Q: The target is a methyltransferase from Alphaproteobacteria: MLRRFREALAPGGLLLVDLPPLSFFEAPSGVRAWTAVNGDLLRMRSERVVTDPIGQRRVNHDTYERWRDGRLIDSQLELFAYRVWGWKEFEMALAVAGFTDIEVAANYRPGRTPKPNDGILNFAARRPG

The starting design is a 92-residue minibinder: SRARRLMERLRPAYEEVARAPPDPSRRALRRMGLDPEDLDPPPPAAVFQRRAAEILREEGPALVHPSDRGETNIKADVAPSSLERLREIVES

Where do they meet?

A: The binder's first helix lies against the target loop around Tyr108. Its second helix and flanking loops cover target Trp34 and Tyr64, its second strand pairs with the target strand bearing Leu14, and its last helix meets target Phe5. All structures and binding outcomes here come from computation, not measurement.

Q: What do M7V and P22A do?

A: They leave predicted binding about the same, so the start remains the parent. In the first helix, the shorter Val7 keeps target Leu16, Tyr108 and Pro110 but loses Ala105 and Asn122. Binder Ala22 only grazes target Arg32, where the loop proline rested.

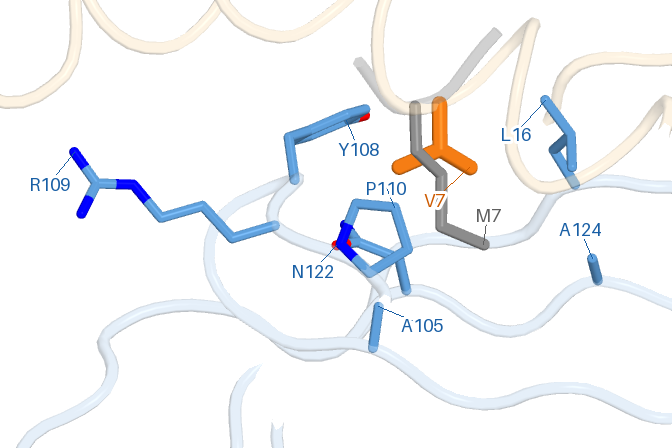
M7V, with the old side chain gray, the new one orange and target residues, including Leu16, Tyr108 and Pro110, blue. In every panel, a dashed line is a polar contact in that particular model; the text follows the consensus of the predictions, so the two can differ.

Q: What about A76M with P80G?

A: This mutant is a better predicted binder and becomes the parent. Binder strand residue 76 only brushes target Leu9 and Leu14 either way, and loop residue 80 has no stable target contact, so these contacts don't explain the gain.

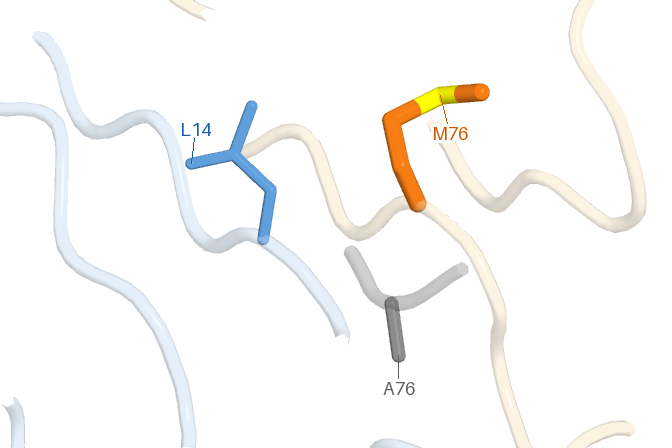
A76M near target Leu14, with the old binder laid onto the new pose.

Q: And P61M with T72M?

A: The pair is predicted to boost binding and is carried forward. In the binder's first strand, Met61 reaches target Leu14, whereas proline had no steady contact. Binder loop residue 72 goes from skimming target Asp18 to resting on Leu19. Flexible, nonpolar methionines plausibly suit these leucines, though neither can be credited alone.

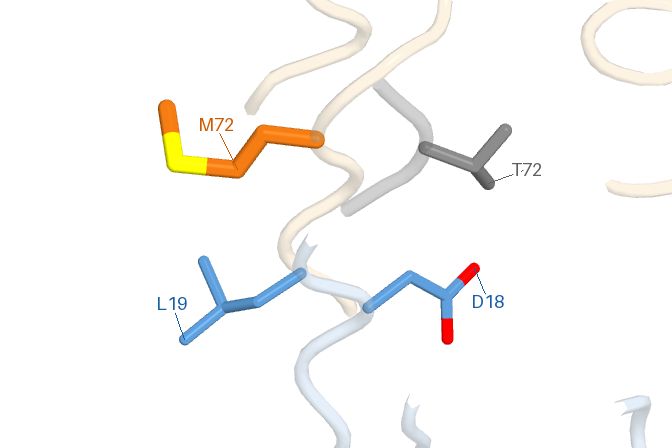
T72M near target Asp18 and Leu19, with the old binder laid onto the new pose.

Q: How do R11Y and G33Q fare?

A: The mutant is inferior by the score. Like the arginine, Tyr11 in the first helix lies against target Tyr108 and Arg109, and it adds a hydrogen bond to the latter. However, binder Arg4 and Glu15 lose their salt bridges to target Glu103 and Arg109, which may outweigh that. Binder loop residue 33 still only grazes target Arg66.

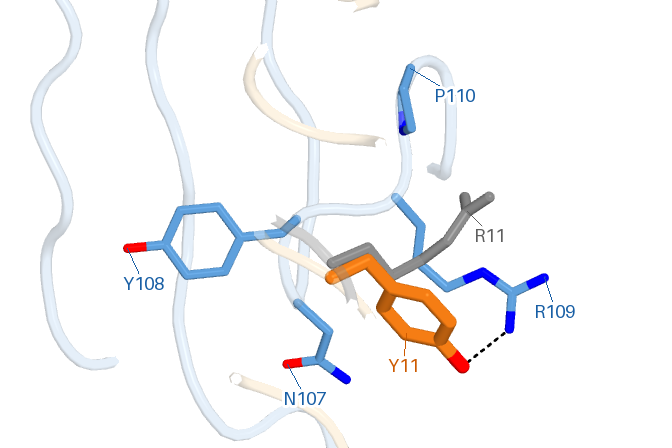
R11Y beside target Tyr108 and Arg109.

Q: What happens with P21S and K75Y?

A: Predicted binding holds level, and the parent stays. Binder Tyr75 keeps the strand's backbone hydrogen bond and packing with target Leu16 but gives up lysine's salt bridge to target Asp18, hinting that the bridge is dispensable. Binder loop residue 21 remains marginal against target Arg32.

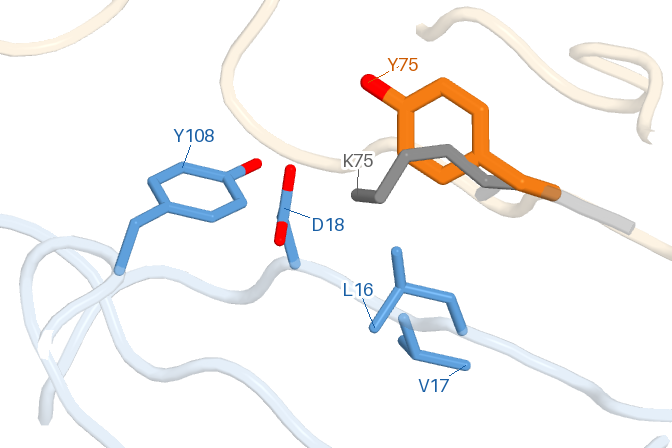
K75Y beside target Leu16 and Asp18.

Q: Suppose R11Y comes with L39I?

A: That gives a poorer predicted binder. Binder Tyr11 again hydrogen-bonds to target Arg109, and binder Arg4 again loses its salt bridge. In the binder loop, Leu39 spans target Trp34, Ala36 and Leu42, while isoleucine, branching closer to the backbone, meets only Trp34. Either mutation could be responsible.

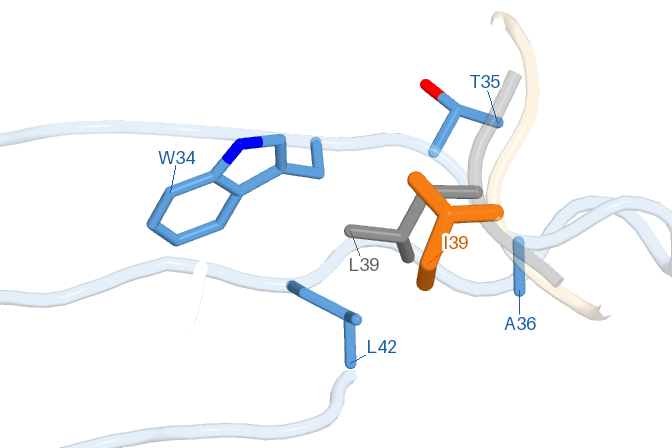
L39I near target Trp34, Ala36 and Leu42.

Q: What about L6F and L86R?

A: They are predicted to diminish binding. Phe6 in the first helix gains contact with target Leu16, but Arg86 in the last helix scarcely reaches target Ala8, where leucine sat. A charged side chain may be ill suited to that nonpolar spot.

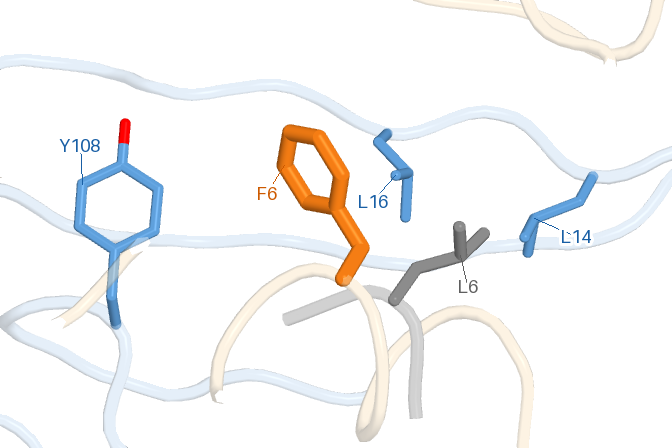
L6F near target Leu14, Leu16 and Tyr108.

Q: And R11N with L29M?

A: By the score, this mutant is inferior. Binder Asn11 keeps target Tyr108 and hydrogen-bonds to the Asn107 backbone, but no longer lies along Arg109. In the second helix, Met29 loosens the contact that leucine made with target Leu42.

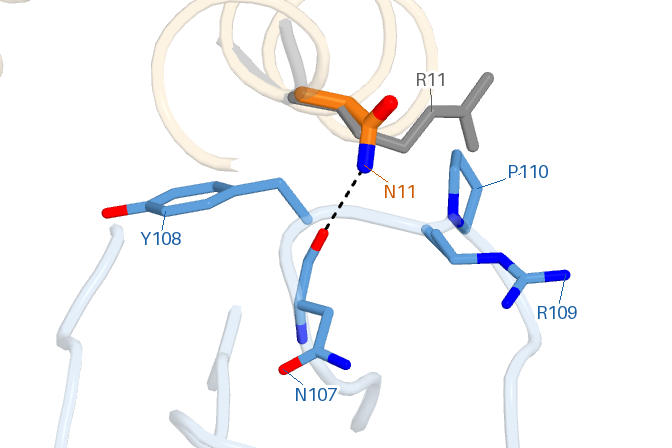
R11N beside target Asn107, Tyr108 and Arg109.

Q: What comes of Y14E and I89F?

A: Predicted binding hardly moves, and neither is kept. Binder Glu14 abandons tyrosine's hydrogen bond to target Asn107 and its packing with Asn107, Tyr108 and Ile120. In the last helix, Phe89 still touches target Arg4 but loses Ala8. New contacts from binder Pro12 and Ala18 to target Tyr108 and Asn107 may compensate.

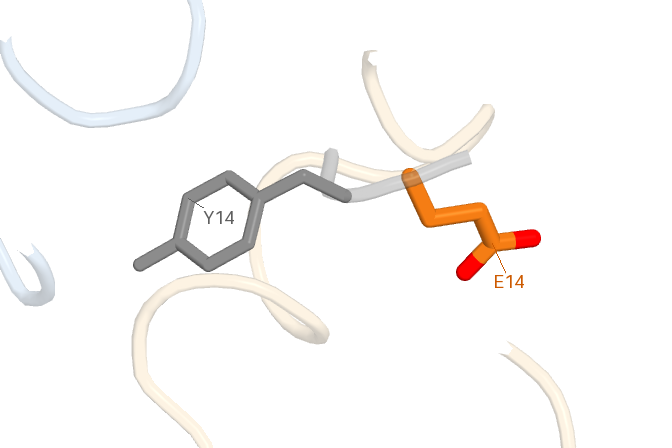
Y14E, with the old binder laid onto the new pose and no target residue near enough to draw.

Q: How about K75A with M76A?

A: This is a better predicted binder and the new parent. Binder Ala75 keeps its backbone hydrogen bond to target Leu16 while shedding the packing there and the Asp18 salt bridge. Binder Met76, which in the parent contacts target Phe5, Leu9 and Leu15, reverts to a lightly touching alanine. Meanwhile binder Ile74 gains target Val17, Ser81 gains Leu9, and Ser82 forms a backbone hydrogen bond with Ala8. Smaller side chains may let this stretch settle better.

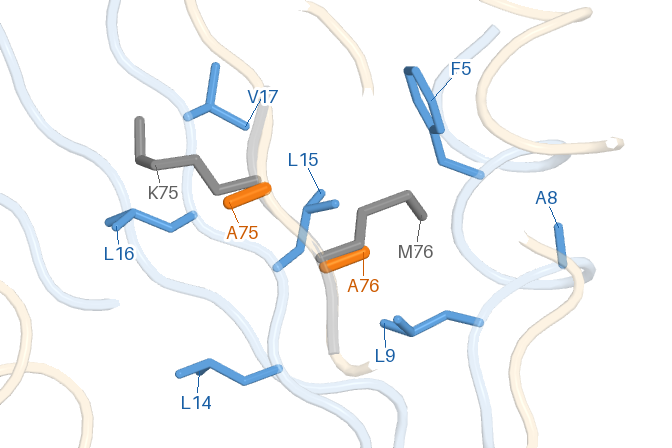
K75A and M76A near target Phe5, Leu9, Leu15 and Leu16.

Q: What do R4K and F48Y change?

A: The mutant about ties by the score, so the parent stands. Binder Lys4 rests on target Pro110 as arginine did. In the third helix, Tyr48 retains the contact with target Tyr108 and adds a hydrogen bond, with no evident benefit.

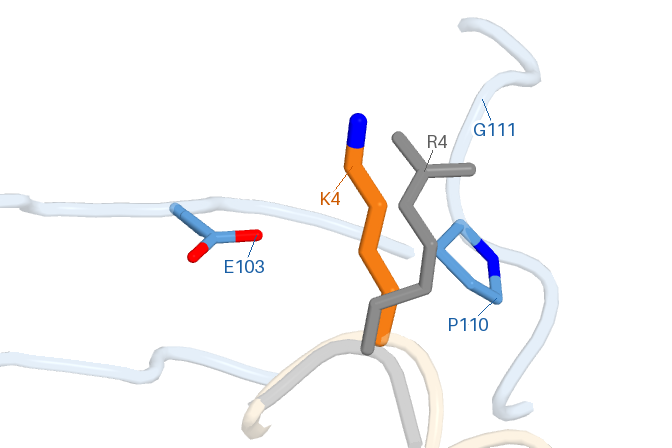
R4K near target Glu103, Pro110 and Gly111.

Q: And R11N paired with N73F?

A: Together they are predicted to diminish binding. Binder Phe73 preserves the strand's backbone hydrogen bond and packing with target Asp18. Binder Asn11 again loses target Arg109, and binder Tyr14 loses its hydrogen bond to target Asn107. Every mutant replacing Arg11 has fallen behind, suggesting arginine fits this loop, although none changes it alone.

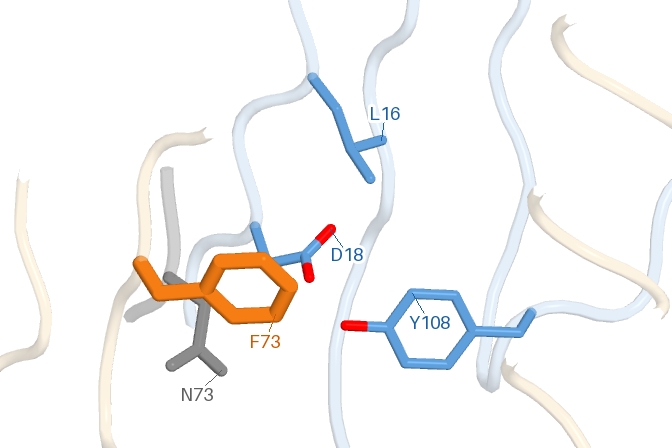
N73F near target Leu16, Asp18 and Tyr108.

Q: What about A28I and L39F?

A: The mutant is a comparable predicted binder and is not kept. In the second helix, Ile28 extends beyond target Tyr64 to Gln76 and Glu78. Binder Phe39 keeps leucine's partners and adds target Thr35. Contacts lost elsewhere, including binder Glu71 with target Phe80, may offset these gains.

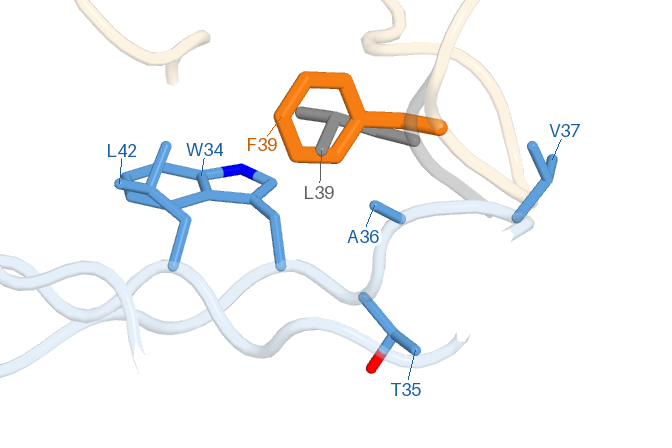
L39F near target Trp34, Thr35, Ala36 and Leu42.

Q: How do M61I and E71P do?

A: They make a poorer predicted binder. Binder Ile61 largely withdraws from target Leu14, consistent with methionine's reach being useful. In the binder loop, Pro71 trades target Phe80 for Ile120, and its ring restricts the backbone, so either mutation may contribute.

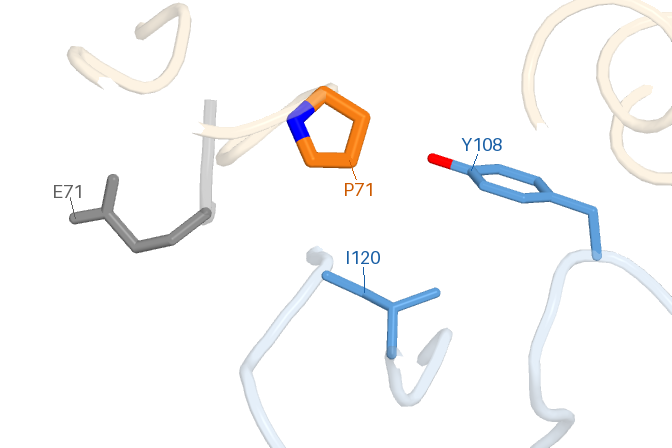
E71P near target Tyr108 and Ile120.

Q: And P21L with D77Y?

A: This mutant is far inferior by the score. On the binder strand, Tyr77 keeps contact with target Gly13 and backbone pairing with Leu14, but loses aspartate's packing on Leu14 and its side-chain hydrogen bond to that residue's backbone. A bulky ring probably cannot replace so short a polar link. Binder Leu21 also loosens proline's contact with target Arg32, so the cause isn't isolated.

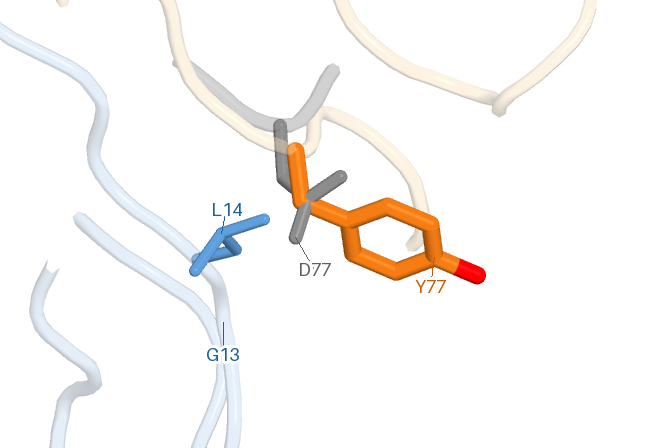
D77Y beside target Gly13 and Leu14.

Q: What follows from A3P and A28S?

A: Predicted binding is essentially unchanged, and the parent stays. Binder Pro3 sits against target Leu14, Glu103 and Ala124, which alanine only skimmed. Binder Ser28 keeps target Tyr64 and adds a hydrogen bond to Glu78, while binder Ser1 loses its bond to target Glu103.

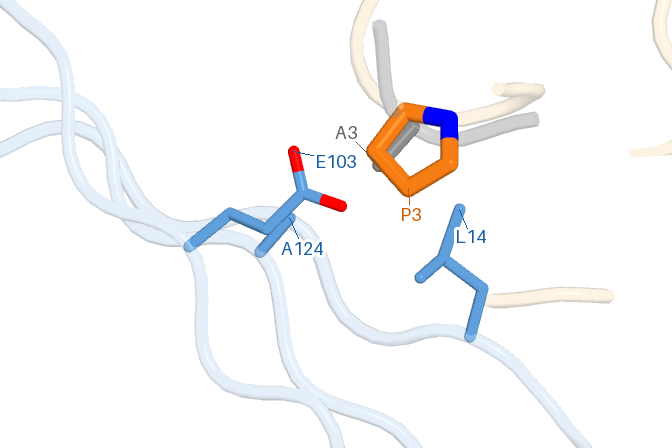
A3P near target Leu14, Glu103 and Ala124.

Q: Which design is best overall?

A: The one carrying P61M, T72M, K75A and P80G, with position 76 back to alanine. It is a far better predicted binder than the start, with a confidently modelled interface.

Its sequence is: SRARRLMERLRPAYEEVARAPPDPSRRALRRMGLDPEDLDPPPPAAVFQRRAAEILREEGMALVHPSDRGEMNIAADVAGSSLERLREIVES

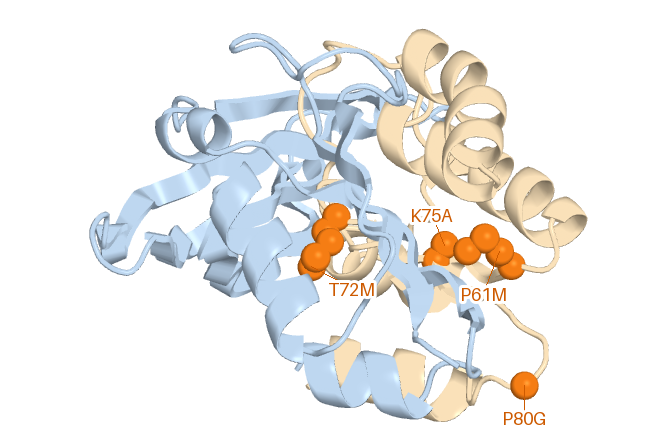
The final complex, with the target pale blue, the binder pale orange and side chains that differ from the start as orange spheres.

Q: What does this target want from a binder?

A: The predictions favor a binder strand whose residues 73, 75 and 77 pair with the backbone of target Asp18, Leu16 and Leu14. Since mutations come in pairs, side-chain preferences are inferences: alanines at binder 75 and 76, aspartate at 77, and methionines at 61 and 72 to reach target Leu14 and Leu19. They also favor binder Arg11 against target Tyr108 and Arg109, leucine or phenylalanine at binder 39 over target Trp34, Ala36 and Leu42, and binder Leu86 against target Phe5 and Ala8.

In the binder, they argue against replacing Arg11, a bulky ring at 77, arginine at 86, proline at 71, and isoleucine at 39 or 61. Extra contacts alone do not reliably improve predicted binding.